Researcher: The target is the 3-oxoacyl-[acyl-carrier-protein] reductase FabG from Actinomycetes: MSLPLLETPLQTRPLQGRTALVTGGATGIGAEIGRALAAAGATVAVNHLGQDPDAHALLAAFERAGSPGIAVNADLTDPDSVQTVAGLVRAEIGPVDILVNNAGSYPRVAWQDTDETAWNYSLDVNLTAHFRTCHVLTPGMIERRWGRIVNIGSVNARVGRTNLVAYSTAKAGLLGLTRSLARELGPYGICVNTVMPGAIQVEAENTLPAQHRARPEDQIKRQCVPRRGRPEDVAALVAFLVGPSASFITGQSVHVDGGWLLH

The starting nanobody, numbered sequentially, is: QVQLVESGGGLVQAGGSLRLSCAASGSTSRINTMGWYRQAPGKQREVVATSLRDGETFYADSVKGRFTISRDNDKNTVDLQMNNLKPEDTADYYCRAGELRGIRVVAAYWGQGTQVTVSS

Predicted complex (target, then binder):
């Protein structure tokens, strides 16, 4: 017998009336975050770069969830594009209350081939772009005295990974961004957190050459939970962190990695 | 109910110009946003430019510097001046109006569209 709940669960969705922006939101972890937020009642804008068919399919899912959204194709390494995304989202659905910084790119580049162009690009797309979205969007959150920011990190920020030096550096930088923004923005009712995914199985993984694909049995041996992580595992935590029940959780980094890294 | 009627489409050579116009009629008092979207064959509808009632404007990256949106709140019209047109601008162009409740857009209205073809 389960313990009884205090009352019948509410029929309202906990994010109803909120506007969310999910960067890099057309596929993988970002798309599942968008689905979870839309299912919870948020009006979701997804940013993507050149993934129109995937974005279309996702918007149909938002509509079926009763929370029609929009998609905006823009390169967030361009500062003017970040202003444009913010303006278009505000104009089309409303000012952003919930920001999920998920956009990223992690081409594998050997250390001796990691020149300044590769280094700067990785920092730009995986770190600076998230600074830009925060910088553009937080003034409105401050004015409304409510906001939620979730930066999607990576366990690679803690363990490192060969051929991902610039990526791991950028993802580690997100921890500093999160902590400092939490202190700056907390007085205004804005929470800022990092979610640190472990080895999450995404559809794009199936397009990698075999030598770059994760071997499930090797990864599972490193974890407490004996299965590959799924985008839904990450999305569930994000949906909680951006909700009304998470108002005392800020400045934190939370691993969604099946117990790969204990700390 | 809000009705939107577009005009001004047509065929133009690359490098040329067109001006699209959209007039809103009906219950327009709560319309805050008016703008232009486009849909090329086989592609998804994408935003081109949006204007708020207070005069603030936003443009897709692909059209910045070439297109100019302007709005007349008294006439309930929004125009799109399209300069330096390229073949990739070929699409059906749709007017959109957004209705506010508070600070949120709660309804959108669409025109039937006007065809723009840019030949090389």
């Amino acid at each position: 017998m389960s313990l009884p709940l205090l009352e019948t669960p509410l029929q309202t969705r906990p994010l109803q009336g909120r506007t969310a922006l999910v960067t890099g939101g057309a596929t993988g972890i970002g798309a599942e975050i968008g689905r979870a937020l839309a299912a919870a009642g948020a009006t979701v804008a997804v940013n993507h770069l050149g993934q129109d068919p995937d974005a279309h399919a996702l918007l149909a899912a938002f509509e079926r969830a009763g929370s029609p959204g929009i998609a905006v194709n823009a390169d967030l390494t361009d500062p003017d594009s970040v202003q444009t995304v913010a303006g278009l989202v505000r104009a089309e659905i409303g000012p952003v209350d919930i920001l999920v910084n998920n956009a990223g790119s992690y081409p594998r580049v050997a250390w001796q081939d990691t020149d300044e162009t590769a280094w700067n690009y990785s920092l730009d797309v995986n770190l600076t772009a998230h600074f830009r979205t925060c910088h553009v969007l937080t003034p409105g959150m401050i004015e409304r005295r409510w906001g939620r920011i979730v930066n999607i990190g990576s366990v690679n920020a803690r363990v490192g990974r060969t051929n991902l030096v610039a990526y791991s550096t950028a993802k580690a930088g997100l921890l500093g961004l999160t902590r400092s923004l939490a202190r700056e923005l907390g007085p205004y009712g804005i929470c800022v957190n990092t979610v640190m995914p472990g080895a999450i199985q995404v559809e794009a993984e199936n397009t990698l050459p075999a030598q770059h694909r994760a071997r499930p049995e090797d990864q599972i041996k490193r974890q407490c939970v004996p299965r590959r992580g799924r985008p839904e595992d990450v999305a569930a935590l994000v949906a909680f962190l951006v909700g009304p029940s998470a108002s005392f959780i800020t400045g934190q980094s939370v691993h969604v990695d099946g117990g790969w890294l204990l700390h | 109910q809000v009705q939107l009627v577009e005009s001004g489409g047509g065929l133009v050579q690359a490098g040329g110009s067109l001006r699209l116009s959209c007039a809103a009629s009906g219950s327009t008092s709560r319309i805050n946003t008016m703008g232009w979207y486009r849909q090329a064959p086989g592609k998804q509808r994408e935003v081109v430019a949006t204007s708020l009632r207070d005069g603030e404007t936003f443009y897709a990256d692909s059209v910045k510097g070439r297109f100019t949106i302007s709005r007349d709140n008294d006439k309930n019209t929004v125009d799109l001046q399209m300069n330096n047109l390229k073949p990739e601008d070929t699409a059906d162009y749709y007017c959109r109006a957004g209705e506010l409740r508070g600070i949120r857009v709660v309804a959108a209205y669409w025109g039937q569209g006007t065809q723009v073809t840019v030949s090389s």

Modeller: All structures and outcomes here are computed predictions, unverified by measurement.

Researcher: The first mutant combines R96->M and R104->I in the binder's CDR3. R96 forms a salt bridge with target E92. R104 forms one with target D97 and hydrogen-bonds to T19 and the P95 backbone. Would you keep it or drop it?

Modeller: Drop it; predicted binding suffers badly. No reliable bound arrangement emerges. Hydrophobic side chains cannot replace those salt bridges, which probably explains the loss, though neither edit can be blamed alone.

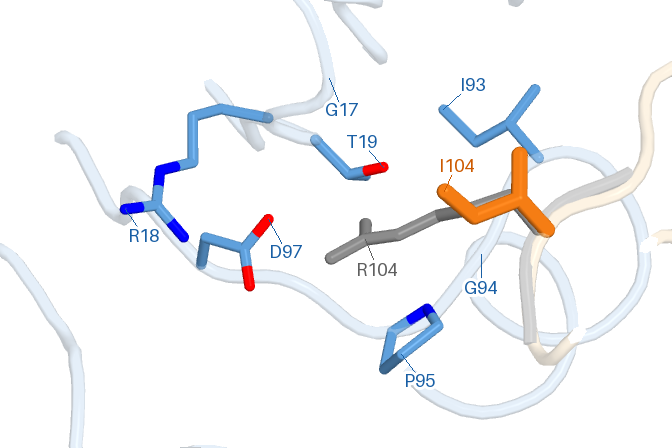
R104->I laid onto the earlier pose, with the old side chain gray, the new one orange and target residues, including T19, P95 and D97, blue. The close-ups each come from a single predicted structure, whose polar contacts are dashed; only those that persist from model to model count as bonds in the text.

Researcher: Binder T57, in CDR2, has no lasting contact with the target. Is T57->A harmful or helpful?

Modeller: Neither, apparently; modelled binding is about the same, so the starting design stays. Alanine makes no steady contact either, although binder R104 loses its hold on target T19 and P95.

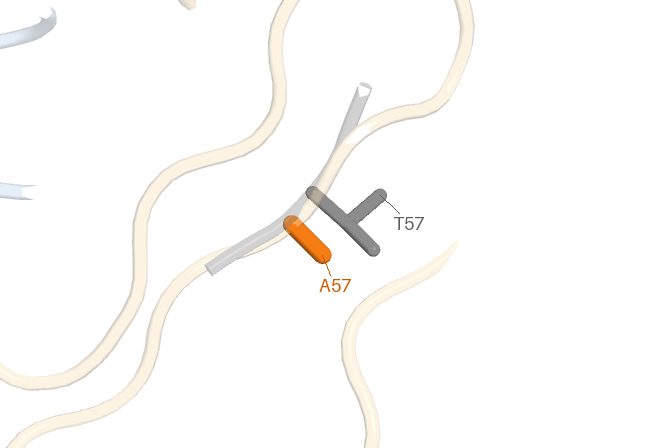
T57->A, with no target residue close enough to show.

Researcher: Now T57->A comes with I103->E in CDR3, where the isoleucine rests against target P95. Is that bad news for binding?

Modeller: No, it's predicted to be very good news, and this becomes the best design so far. E103 still lies against P95. Binder V105 gains a backbone hydrogen bond with target I93, binder T50 shifts its packing from target A91 to E92, and binder K64 loses its bond to target D80. Since T57->A alone changes little, I103->E is the likely cause. A polar side chain may suit this spot better than a greasy one.

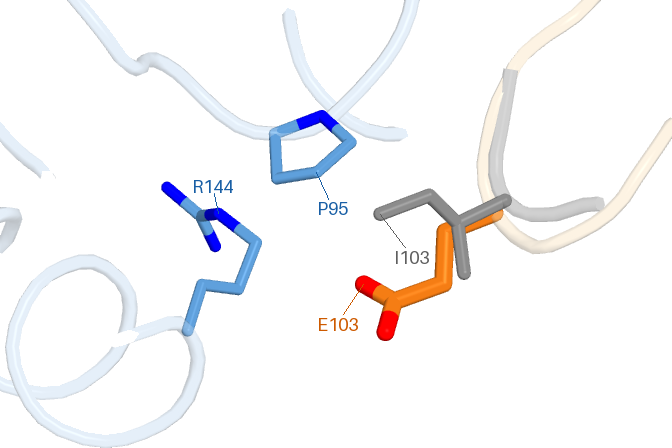
I103->E beside target P95 and R144.

Researcher: Binder R104 reaches target T19, P95 and D97, while its neighbour V105 sits against target E92 and I93. Verdict on R104->Y with V105->A?

Modeller: Strongly detrimental, by prediction, with no convincing placement on the target. Tyrosine cannot form the salt bridge and alanine offers less packing surface, so either or both could be responsible.

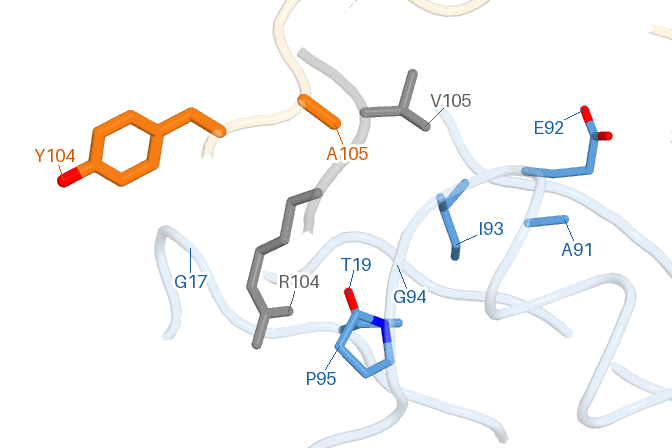
R104->Y and V105->A laid onto the earlier pose, near target T19, E92, I93 and P95.

Researcher: In CDR1, binder T33 touches target A91. Does T33->I improve recognition of the target?

Modeller: No, predicted recognition worsens sharply, and the binder's position becomes uncertain. Isoleucine adds bulk and removes a hydroxyl, so this spot against the target helix may prefer something small and polar.

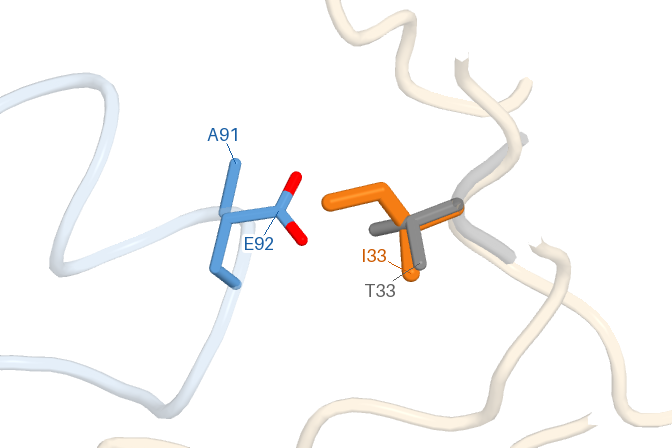
T33->I laid onto the earlier pose, beside target A91 and E92.

Researcher: R101->E and A107->K change two CDR3 residues that make no steady target contact. Would dropping this mutant mean missing a better binder?

Modeller: Yes, keep it; it is expected to bind better, and both edits join the best design so far. Neither new residue settles against the target, so contacts don't explain the gain or show which edit matters.

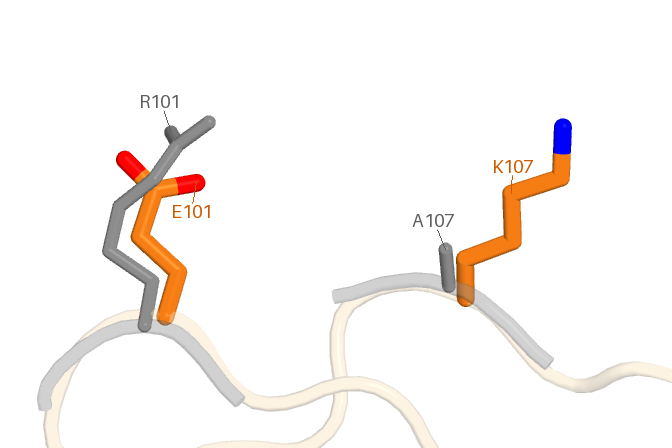
R101->E and A107->K, with no target residue near enough to draw.

Researcher: Binder L52, in CDR2, leans on target A91. Would you keep the L52->F mutant or drop it?

Modeller: Drop it; computed binding suffers greatly. No dependable complex is predicted. The larger, rigid ring may not fit where leucine meets the helix.

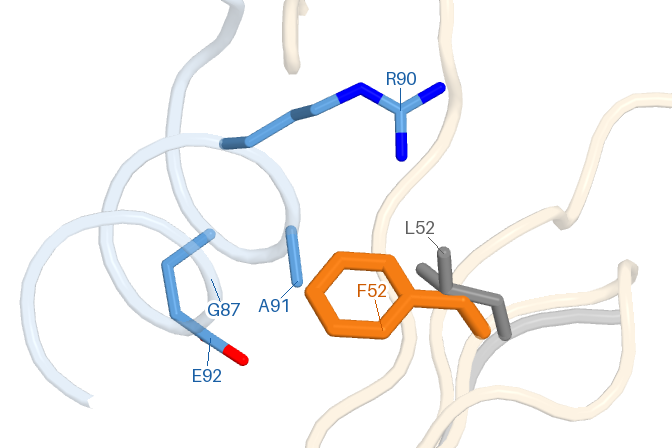
L52->F laid onto the earlier pose, near target G87, R90 and A91.

Researcher: Also in CDR2, F58 covers target G87, L88 and A91. Is F58->S harmful or helpful?

Modeller: Very harmful, the predictions suggest, and they leave the binding mode unresolved. Glycine and alanine offer a shallow helix surface where a ring can lie, and serine is probably too small and polar to cover it.

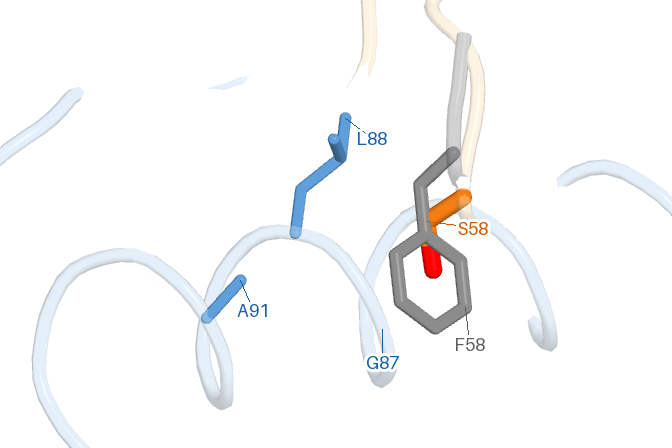
F58->S facing target G87, L88 and A91.

Researcher: Binder L100, in CDR3, has no persistent partner on the target. Is L100->T bad news for binding?

Modeller: No, it's good news in the model, and the edit is carried forward. T100 has no steady partner either, but binder R104 trades a hydrogen bond to the target's P95 backbone for one to the G17 backbone. The loop may settle differently, though that exchange hardly explains the gain.

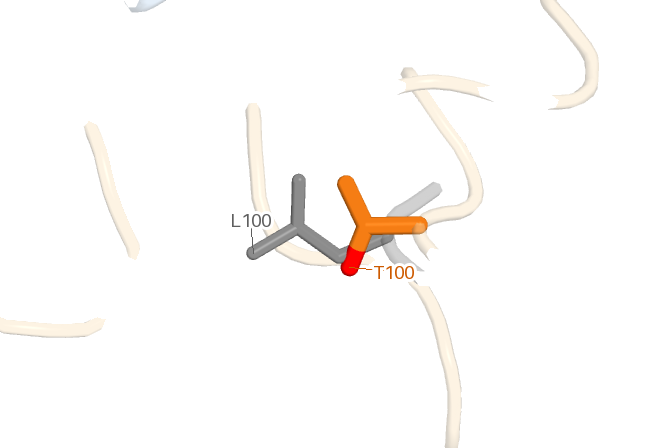
L100->T, with no target residue within drawing range.

Researcher: Binder T33 now only grazes target A91 and E92, while E56 in CDR2 forms a salt bridge with target R90. Verdict on T33->V with E56->D?

Modeller: Detrimental, by a wide predicted margin. V33 rests on A91 and D56 keeps the salt bridge, so the contacts offer no clear cause. The missing hydroxyl or the shorter acid could be responsible.

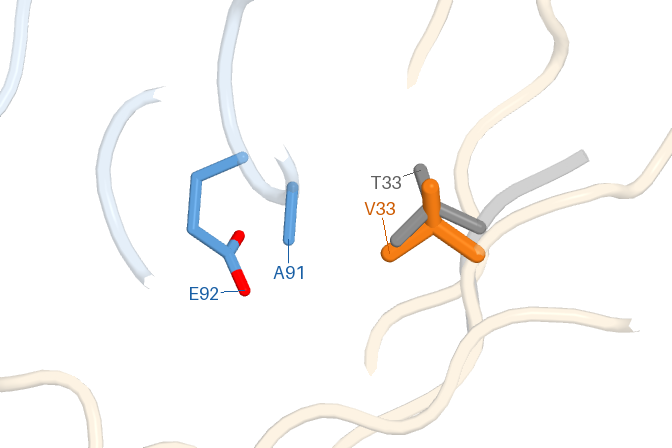
T33->V next to target A91 and E92.

Researcher: Take that same lightly touching threonine, plus binder E103, which lies against target P95. Does T33->S with E103->T improve recognition?

Modeller: No; modelled recognition is essentially unaffected, so neither edit is kept. S33 hydrogen-bonds to the target's A91 backbone, T103 still meets P95, and binder R104 switches its backbone partner from G17 back to P95. Position 103 may not need a negative charge, although the two edits could be offsetting each other.

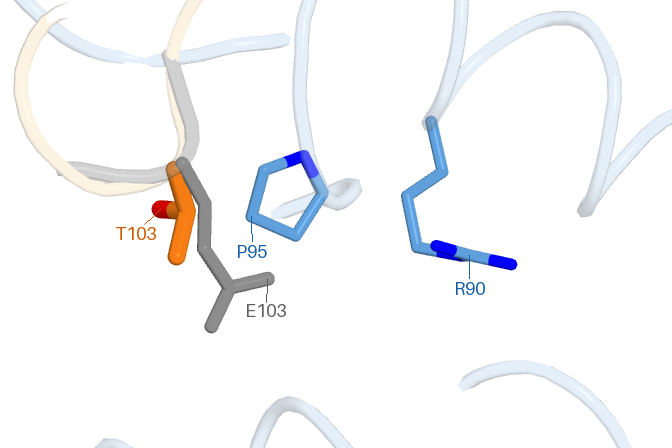
E103->T near target R90 and P95.

Researcher: Binder V105 nestles against target E92 and I93 and shares a backbone hydrogen bond with I93. If I drop V105->P, am I missing a better binder?

Modeller: No, drop it; predicted binding declines steeply. Proline touches target I93 and G94, but the E92 contact and the backbone bond disappear, as does binder D61's bond to target T84. Proline lacks a backbone NH and restricts the loop's shape, which probably spoils the pairing with I93.

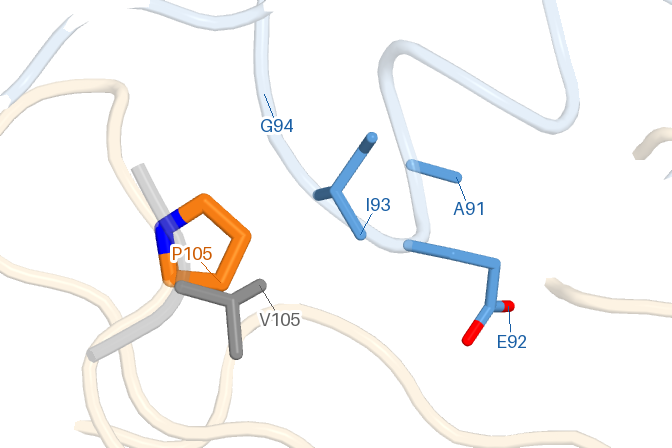
V105->P beside target E92, I93 and G94.

Researcher: Binder E56 pairs with target R90, and binder R104 engages target G17, T19, P95 and D97. Would you keep or drop a mutant with E56->F and R104->K?

Modeller: Drop it; binding is expected to suffer heavily. F56 lies on target G87, leaving binder D54 to pair with R90. K104 keeps T19 and D97 and bonds to the P95 backbone, but loses the G17 bond and the P95 packing. Binder V47 and T50 also lose contact with target E92. That loosening may be the real cost, though it can't be assigned to either edit.

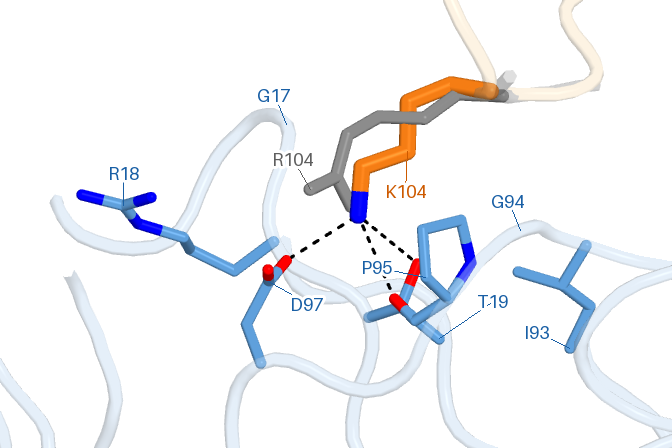
R104->K among target G17, T19, P95 and D97.

Researcher: Binder L52 contacts target A91, and binder E103 contacts target P95. Is L52->R with E103->Y harmful or helpful?

Modeller: Harmful, apparently, and the predicted loss is large. R52 gives up the A91 contact and puts its positive charge near target R90, while Y103 lies against target P95 and R144. Binder F58 also loses A91, among other lost contacts. Charge repulsion is a plausible cause, but the tyrosine may contribute.

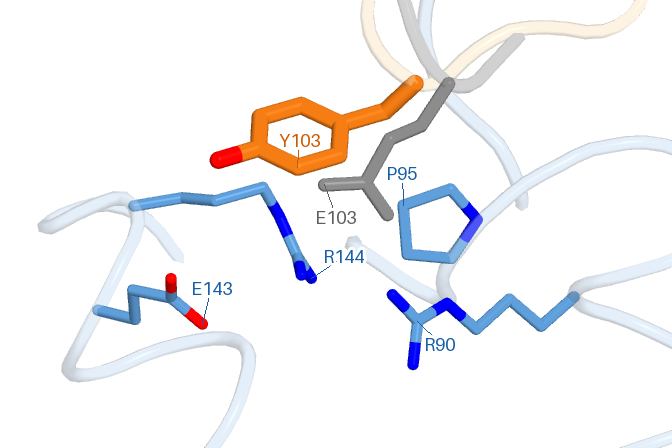
E103->Y near target P95, E143 and R144.

Researcher: Which design comes out best overall?

Modeller: The one carrying T57->A, L100->T, R101->E, I103->E and A107->K. It has a confidently modelled interface and is predicted to bind far better than the start: QVQLVESGGGLVQAGGSLRLSCAASGSTSRINTMGWYRQAPGKQREVVATSLRDGEAFYADSVKGRFTISRDNDKNTVDLQMNNLKPEDTADYYCRAGETEGERVVKAYWGQGTQVTVSS

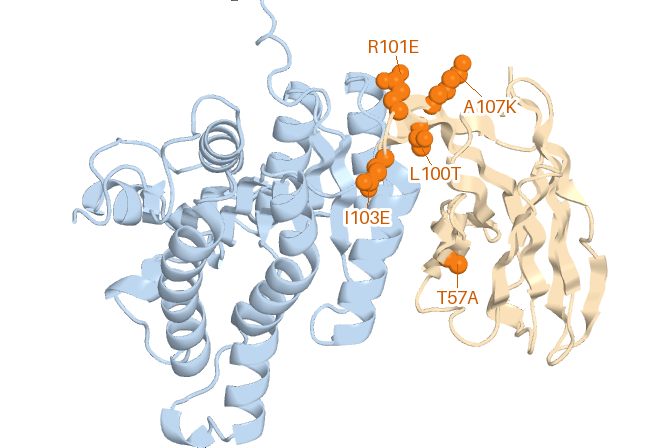
The whole final complex, with the target pale blue, the binder pale orange and side chains that differ from the start as orange spheres.

Researcher: What does this target want from a binder?

Modeller: The predictions favor surrounding target E92 with hydrogen bonds from binder Y37 and T50 and a salt bridge from R96. Along the same target helix, they favor an aromatic ring at binder position 58, leucine at 52, a small hydroxyl-bearing residue at 33, and glutamate at 56 opposite target R90. Framework D61 and K64 add hydrogen bonds to target T84.

In CDR3, they favor valine at 105, its backbone paired with target I93, and arginine at 104, reaching target T19 and D97. The evidence for positions 56, 96 and 104 comes only from paired edits. The predicted gains come with polar residues at 100 and 103 and with the charged pair at 101 and 107, all of which leave the central contacts largely intact.

The predictions argue against extra bulk at 33 or 52, a small polar residue at 58 and proline at 105. Less directly, they also argue against positive charge beside target R90 and against removing the arginines that meet target E92 and D97.